# Designing a Two-Helix Minibinder for a Helix-Turn-Helix Regulator

The target is a helix-turn-helix transcriptional regulator from Streptomyces, a member of a family best known for binding DNA. The sequence used here may be only one domain of it.

Target sequence: MTSPSSSVQEARRALGKRLSEIRLEAGLTKRALANSLGWHESKCSRFESGTRPPSERDLRAWVLLAVHRARSRISSRRPGASRACTSSGAGWSAPA

The binder is a 63-residue minibinder.

Starting design: MNETLEEEREEMEQIIRPLIRILREFRESGDTDRAEDIRKILVRVIGRVNESLLKKAIERARR

Predicted complex (target, then binder):
Amino acid sequence: MTSPSSSVQEARRALGKRLSEIRLEAGLTKRALANSLGWHESKCSRFESGTRPPSERDLRAWVLLAVHRARSRISSRRPGASRACTSSGAGWSAPA
Amino acid sequence: MNETLEEEREEMEQIIRPLIRILREFRESGDTDRAEDIRKILVRVIGRVNESLLKKAIERARR
């Protein structure tokens, strides 16, 4: 029943929101990220909701995994000599 | 009363300190991409606001 500290709660929510954004940029679901790190999916949910701050190890693991995937998305693992740039959407629907 | 302020400070440090440690590690290893991600997290965590508040929080977390 202490005065609610909006700064601390905002900090937790902001951390979680940024973690969610990093994960989404990497194209990972919470389940996929949790599985890759050996975590329960609920751990990801708690970090993202701001219910619980991640430890230093957890933060490092999250960023290492997700940033790696996001760079792959931008940098393209495939040599872009083909038609990688035609369309990002449903794109490659076969020639009719 | 003081408990509320001290509790807030401790909780904020608990959030910021690991971020600062990881930021430092990535910058020292030359991993600027990951350092940038951590820096963006710090900016959102400290607030929407200004870098002097961020610098003060980092200084406190180093202690």
């Amino acid at each position: 029943m202490t005065s609610p500290s909006s700064s601390v709660q905002e900090a937790r929510r902001a951390l979680g929101k940024r973690l969610s954004e990093i994960r989404l940029e990497a194209g990972l679901t919470k389940r996929a990220l949790a599985n890759s790190l050996g975590w329960h999916e609920s751990k990801c949910s708690r970090f993202e909701s701001g219910t619980r701050p991640p430890s230093e190890r957890d933060l490092r693991a999250w960023v290492l995994l997700a940033v790696h995937r996001a760079r792959s998305r931008i940098s393209s693992r495939r040599p872009g000599a083909s038609r990688a740039c035609t369309s990002s959407g449903a794109g490659w629907s076969a020639p009719a | 009363m003081n408990e509320t302020l001290e509790e807030e400070r401790e909780e904020m440090e608990q959030i910021i300190r690991p971020l600062i440690r990881i930021l430092r590690e990535f910058r020292e290893s030359g991993d600027t991409d990951r350092a940038e991600d951590i820096r963006k997290i710090l900016v959102r965590v400290i607030g929407r606001v200004n870098e002097s508040l961020l610098k003060k929080a980092i200084e406190r977390a180093r202690r």

Every structure and outcome below is predicted by a computer model; nothing has been measured in an assay.

The starting design lays two helices against the target. In helix 1, binder Glu8, Glu11 and Met12 sit by target Val8, while Pro18, Leu19 and Ile22 rest on target Leu59. Binder Glu25 forms a salt bridge with target Arg60, and Phe26 covers target Leu64. In helix 2, binder Asp33 pairs with target Arg71, Arg34 lies along target Val63, Leu64 and Val67, and Ile41 and Val45 cover target Leu15. Binder Lys40 and Arg44 lie close to target Arg18, which shares their charge. This design is the first current lead.

## Trial 1: methionine 12 to asparagine, isoleucine 15 to arginine

Indicate whether these two mutations raise, lower or preserve binding to the target.

Prediction: They lower it, and the lead stays. In helix 1 of the lead, Met12 packs against target Val8 and Ala11, and Ile15 against target Arg12. The model cannot place either new side chain with confidence. One likely factor is that Arg15 brings positive charge towards target Arg12, but the pair is not separated.

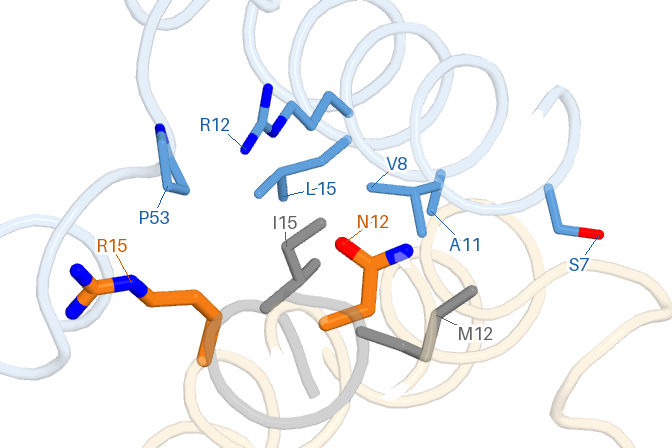
Asparagine 12 and arginine 15 (orange) over the old side chains (gray), laid onto the earlier pose, with target Ser7, Val8, Ala11 and Arg12 in blue. Each close-up shows one of several predicted models, with close polar atoms joined by dashes; the discussion ignores those that don't recur across predictions.

## Trial 2: lysine 40 to aspartate, lysine 55 to arginine

Would you expect these mutations to destabilise the binder–target complex?

Prediction: No, the complex is likely stabilised, and this becomes the current lead. In helix 2, Lys40 sits against target Arg18, like charge beside like charge; Asp40 forms a salt bridge with it instead. Residue 55 has no steady target contact before or after, so the charge reversal at 40 is the likelier source of the gain.

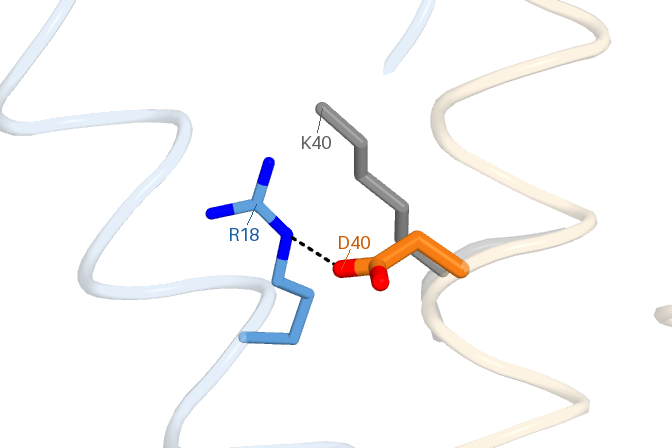
Lysine 40 to aspartate, beside target Arg18.

## Trial 3: isoleucine 15 to arginine, glutamate 25 to arginine, aspartate 33 to glutamate

I'm worried these three mutations might wreck binding. Should I be?

Prediction: Yes, binding is predicted to worsen by a large margin, and the lead stays. Before the change, Ile15 packs on target Arg12, Glu25 pairs with target Arg60, and Asp33 pairs with target Arg71. None of the replacements is placed with confidence. Arg25 probably hurts by putting positive charge near Arg60, though three mutations share the result.

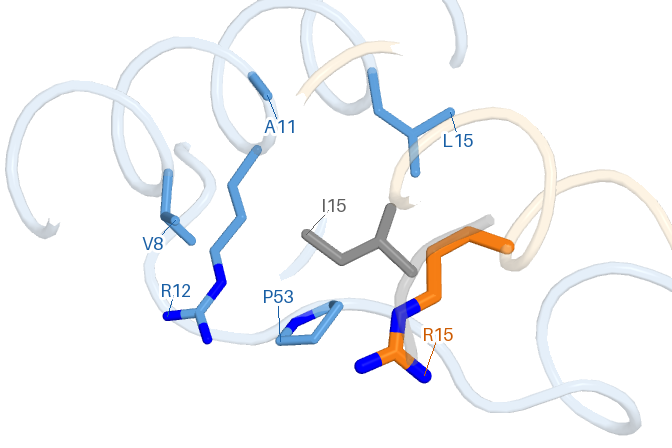
Isoleucine 15 to arginine, near target Val8, Ala11, Arg12 and Leu15.

## Trial 4: methionine 12 to asparagine, arginine 44 to aspartate, valine 49 to isoleucine

Verdict on this trio?

Prediction: Beneficial, and it becomes the current lead. Asn12 keeps its contact with target Val8 and gains a hydrogen bond to target Ser7, but gives up packing on Ala11. Asp44 loses the salt bridge Arg44 made with target Glu21, along with the like-charge contact at target Arg18. Ile49, in helix 2, settles on target Ser7 and Ala11, where Val49 made only slight contact, plausibly because it is larger. The credit is shared.

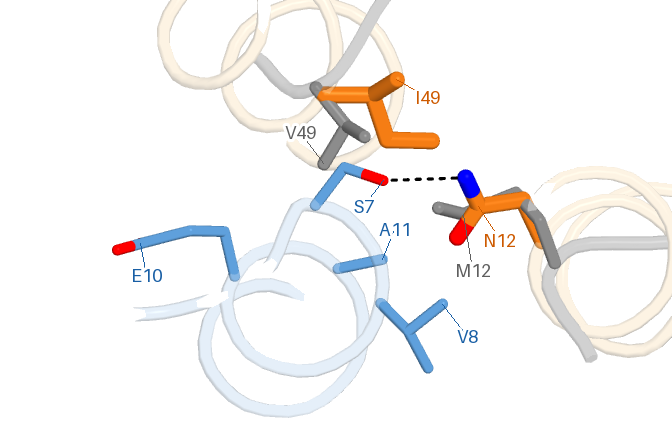
Methionine 12 to asparagine and valine 49 to isoleucine, around target Ser7, Val8, Glu10 and Ala11.

## Trial 5: isoleucine 22 to valine

Characterise the effect of isoleucine 22 to valine on binding to the target.

Prediction: Neutral; binding is about unaltered, and the lead stays. Ile22, in helix 1, touches target Glu56, Leu59 and Arg60. Val22 lets go of Glu56 but keeps the other two, presumably because it is smaller yet still nonpolar.

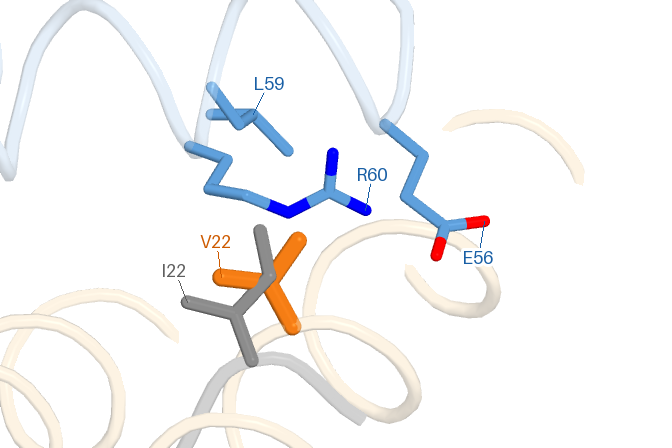
Isoleucine 22 to valine, against target Glu56, Leu59 and Arg60.

## Trial 6: arginine 21 to methionine, phenylalanine 26 to leucine

Indicate whether this pair raises, lowers or preserves binding to the target.

Prediction: It lowers it, and the lead stays. Both residues are in helix 1. Met21 cannot keep the salt bridge Arg21 makes with target Glu56, because it carries no charge. Leu26 loses the steady contact Phe26 has with target Val63 and Leu64. Either loss could matter.

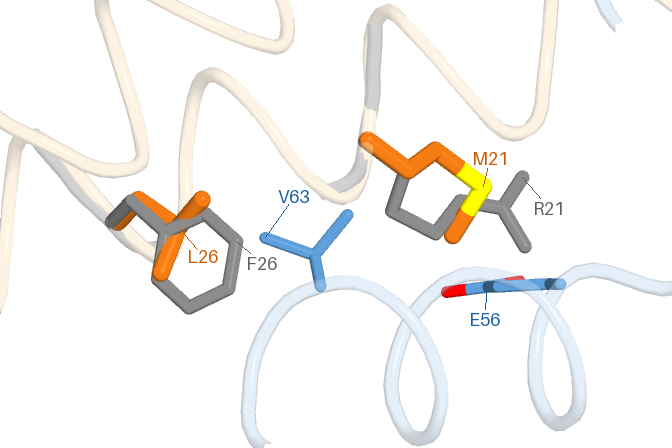
Arginine 21 to methionine and phenylalanine 26 to leucine, with the old binder laid onto the new pose, near target Glu56 and Val63.

## Trial 7: aspartate 33 to serine, arginine 34 to methionine, aspartate 44 to glutamate

Would you expect these helix 2 mutations to destabilise the complex?

Prediction: No, stability likely stays about the same, and the lead stays. Ser33 loses the salt bridge with target Arg71. Met34 loses hydrogen bonds to the backbone of target Val63 and Leu64 but still packs on both, and on Val67. Glu44 gains a salt bridge with target Lys17, which may offset those losses.

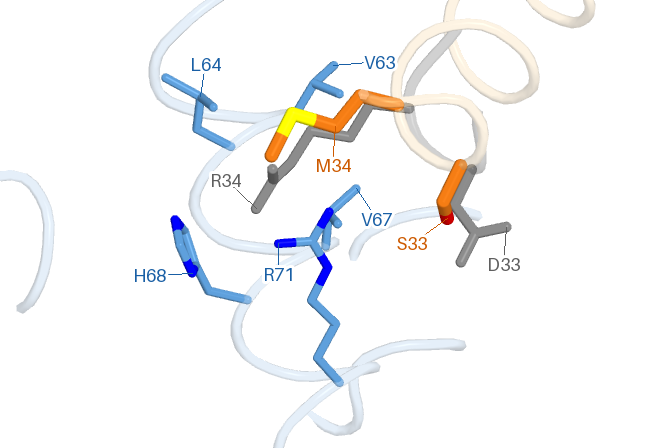
Arginine 34 to methionine and aspartate 33 to serine, near target Val63, Leu64, Val67, His68 and Arg71.

## Trial 8: serine 52 to alanine

I'm worried serine 52 to alanine might wreck binding. Should I be?

Prediction: No, it should enhance it, and this becomes the current lead. Ser52, in helix 2, hydrogen-bonds to the backbone of target Ser7. Ala52 gives that bond up and keeps only the packing on Ser7. The contacts do not explain the gain.

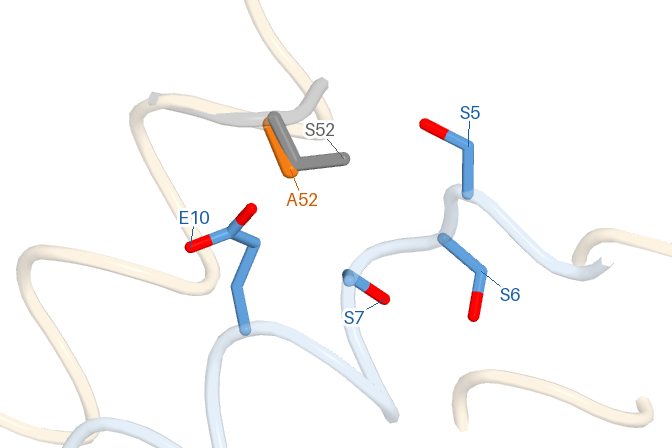
Serine 52 to alanine, beside target Ser5, Ser6, Ser7 and Glu10.

## Trial 9: aspartate 33 to methionine, arginine 34 to isoleucine, leucine 53 to serine

Verdict on these three helix 2 mutations?

Prediction: Detrimental, and the lead stays. Met33 gains packing on target Arg71. Ile34 keeps only target Val67, losing Val63, Leu64, His68 and a backbone hydrogen bond that Arg34 makes. Ser53 makes only slight contact with target Ser7, where Leu53 packs well. Shorter side chains at 34 and 53 probably cover less of the target, but the shares are unknown.

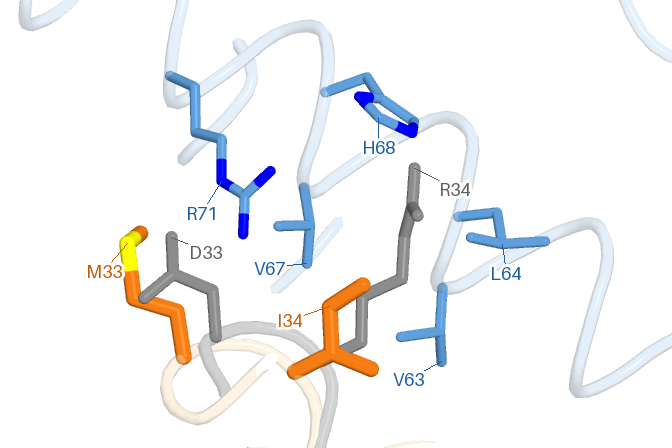
Arginine 34 to isoleucine and aspartate 33 to methionine, near target Val63, Leu64, Val67, His68 and Arg71.

## Trial 10: aspartate 37 to valine

Characterise the effect of aspartate 37 to valine on binding to the target.

Prediction: Favourable; binding improves, and this becomes the current lead. Asp37, in the middle of helix 2, rests on target Val67. Val37 packs on both Ile22 and Val67 of the target, and a nonpolar side chain probably suits these nonpolar neighbours better than a charged one.

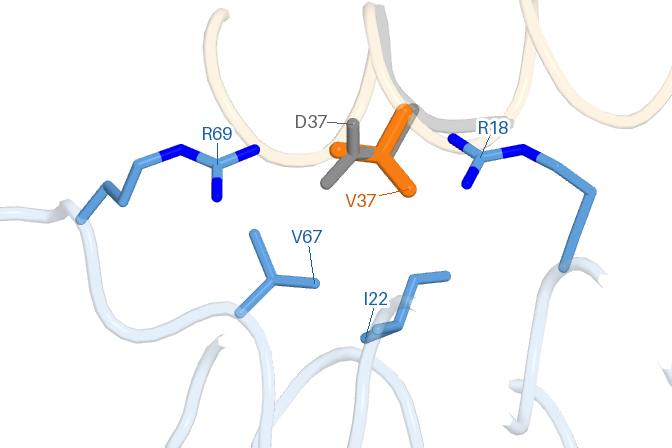
Aspartate 37 to valine, near target Arg18, Ile22, Val67 and Arg69.

## Trial 11: glutamate 25 to aspartate, alanine 52 to proline

Indicate whether this pair raises, lowers or preserves binding to the target.

Prediction: It lowers it, and the lead stays. Asp25 retains the salt bridge with target Arg60, and Pro52 still packs on target Ser7, so the contacts do not account for the loss. Proline tends to disrupt helices, and position 52 lies in one, which may be the reason.

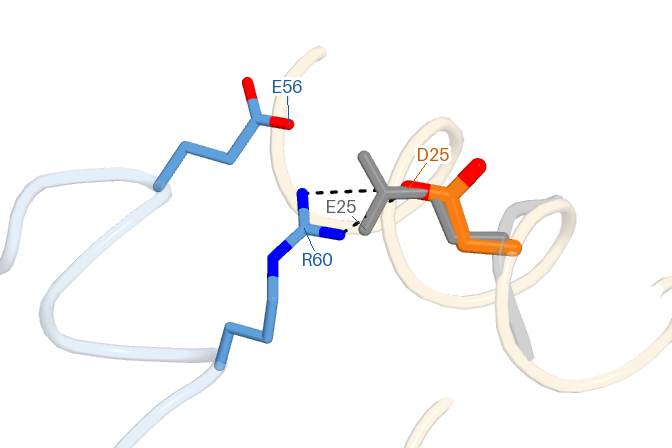
Glutamate 25 to aspartate, between target Glu56 and Arg60.

## Trial 12: glutamate 8 to aspartate, aspartate 40 to glycine

Would you expect these mutations to destabilise the complex?

Prediction: Yes, the complex is likely destabilised, and the lead stays. Glu8, in helix 1, hydrogen-bonds to target Ser7 and its backbone. Asp8, with its shorter side chain, bonds to target Ser5 instead, which may be a poorer exchange. Residue 40 makes only slight contact with target Arg18 either way, yet its part cannot be ruled out.

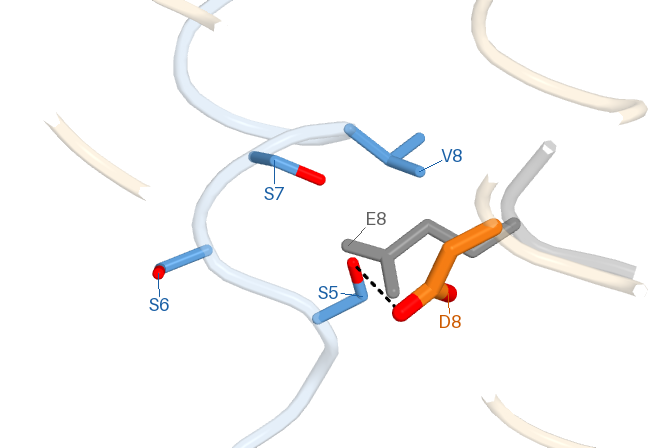
Glutamate 8 to aspartate, near target Ser5, Ser6, Ser7 and Val8.

## Trial 13: glutamate 51 to arginine

I'm worried glutamate 51 to arginine might wreck binding. Should I be?

Prediction: No, it seems to leave binding about alone, and the lead stays. Residue 51 is in helix 2 but has no steady target contact before or after, so even a reversed charge has little to act on.

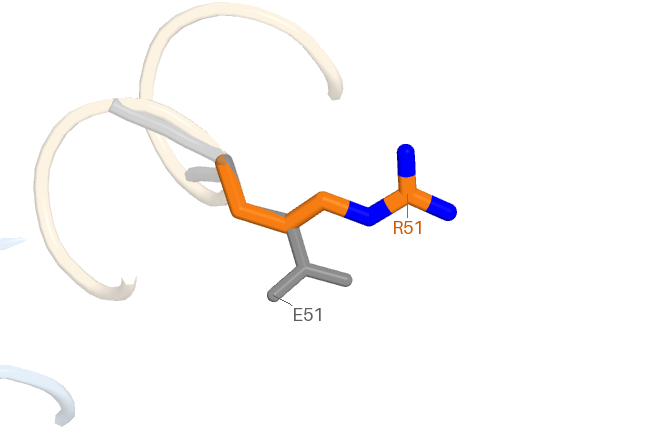
Glutamate 51 to arginine, with no target residue close enough to be drawn.

## Trial 14: arginine 55 to methionine

Verdict on arginine 55 to methionine?

Prediction: Neutral, and the lead stays. Neither side chain, towards the end of helix 2, holds steady contact with the target. Nearby, binder Ala52 picks up packing on target Glu10, without a clear benefit.

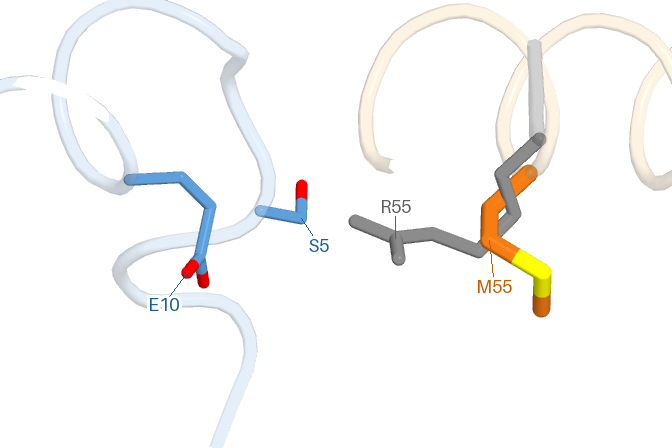
Arginine 55 to methionine, with target Ser5 and Glu10.

## Trial 15: glutamate 8 to asparagine, arginine 48 to histidine, alanine 52 to glutamine

Characterise the effect of these three mutations on binding to the target.

Prediction: Unfavourable; binding suffers badly, and the lead stays. Asn8 loses the hydrogen bonds to target Ser7 and the packing on Val8. His48 keeps target Ala14 but loses the salt bridge Arg48 makes with target Glu10. Gln52 still packs on Ser7. Losing polar contacts at both 8 and 48 probably contributes, in unknown proportion.

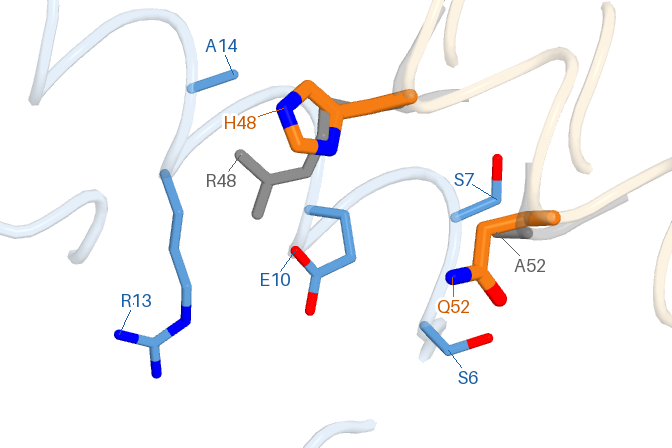
Arginine 48 to histidine and alanine 52 to glutamine, near target Ser6, Ser7, Glu10, Arg13 and Ala14.

## Trial 16: isoleucine 15 to arginine, proline 18 to methionine

Indicate whether this helix 1 pair raises, lowers or preserves binding to the target.

Prediction: It raises it, and this becomes the current lead. Arg15 still packs on target Ala11 but sits near like-charged Arg12. Met18 stays on target Glu56, as Pro18 did. Other binder residues lose some contacts, so the contacts do not explain the gain.

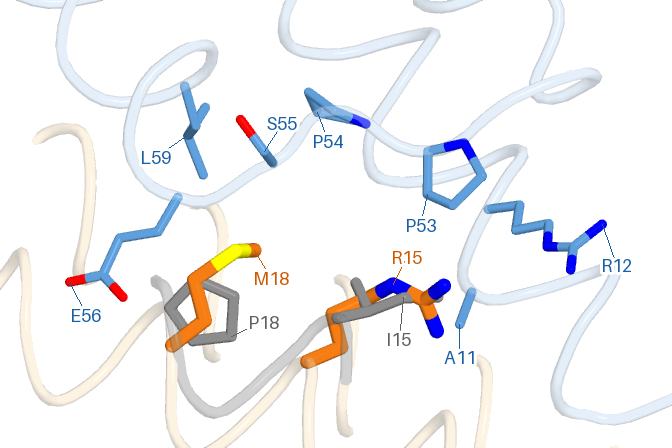
Isoleucine 15 to arginine and proline 18 to methionine, near target Ala11, Arg12, Glu56 and Leu59.

## Trial 17: alanine 52 to asparagine, arginine 63 to methionine

Would you expect these mutations to destabilise the complex?

Prediction: No, stability likely stays about the same, and the lead stays. Asn52 adds hydrogen bonds to the backbone of target Ser5 and Ser7 while keeping Ala52's packing. Residue 63, in the terminal loop, has no steady contact either way. The added bonds bring no predicted gain, perhaps because burying a polar side chain has its own cost.

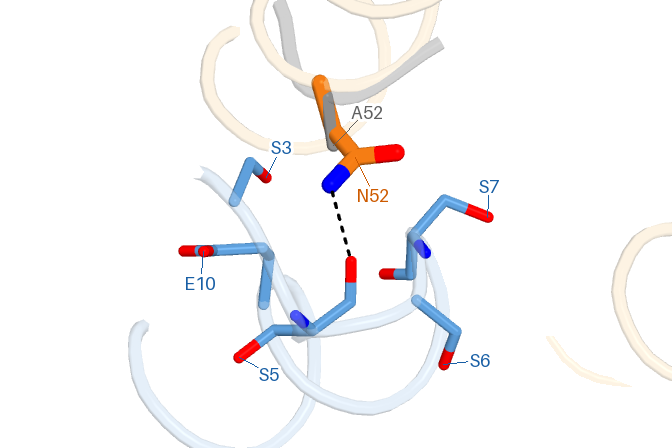
Alanine 52 to asparagine, near target Ser3, Ser5, Ser6, Ser7 and Glu10.

## Trial 18: phenylalanine 26 to tryptophan, arginine 63 to asparagine

I'm worried this pair might wreck binding. Should I be?

Prediction: Yes, binding is predicted to worsen by a large margin, and the lead stays. Trp26 keeps target Val63 and gains Arg60 but loses Leu64. Residue 63 touches nothing steadily before or after, so Trp26 is the likelier cause; it may be too bulky for the place Phe26 fills.

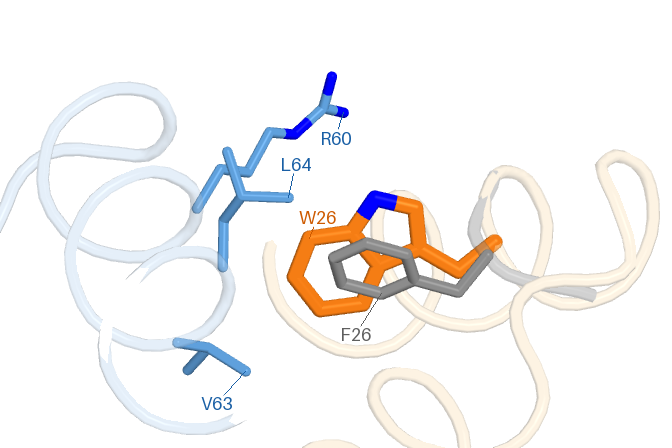
Phenylalanine 26 to tryptophan, against target Arg60, Val63 and Leu64.

## The final design

The overall best is the lead set in trial 16, predicted to bind far better than the starting design.

Final design: MNETLEEEREENEQRIRMLIRILREFRESGDTDRAEVIRDILVDVIGRINEALLRKAIERARR

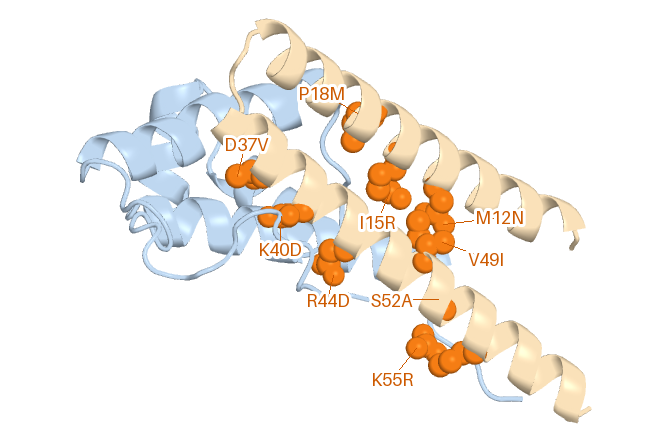
The whole final complex, target pale blue and binder pale orange, with side chains that differ from the start as orange spheres.

## What this target wants from a binder

The predictions favor an aromatic, specifically phenylalanine, at binder position 26 over target Val63 and Leu64; leucine and tryptophan both coincide with losses, each alongside another mutation. Position 37 wants a nonpolar side chain against target Ile22 and Val67, the clearest lesson here because valine was tested alone. Position 22 accepts isoleucine or valine.

Charge should complement the target. Acids suit positions 25 and 40, near target Arg60 and Arg18, and arginine suits 21 and 48, near target Glu56 and Glu10. Glutamate looks best at position 8, since both replacements tried there accompany losses. Arginine 34 is useful but not plainly essential, as methionine appears in a neutral trial.

At position 52, small alanine beats serine; proline and glutamine are best avoided, with the caveat that each came in company. Positions 51, 55 and 63 offer little to gain.

Finally, context matters. Asparagine 12 and arginine 15 appear together in a losing trial, yet each later joins a winning one, so a mutation that fails in one combination may still deserve another test.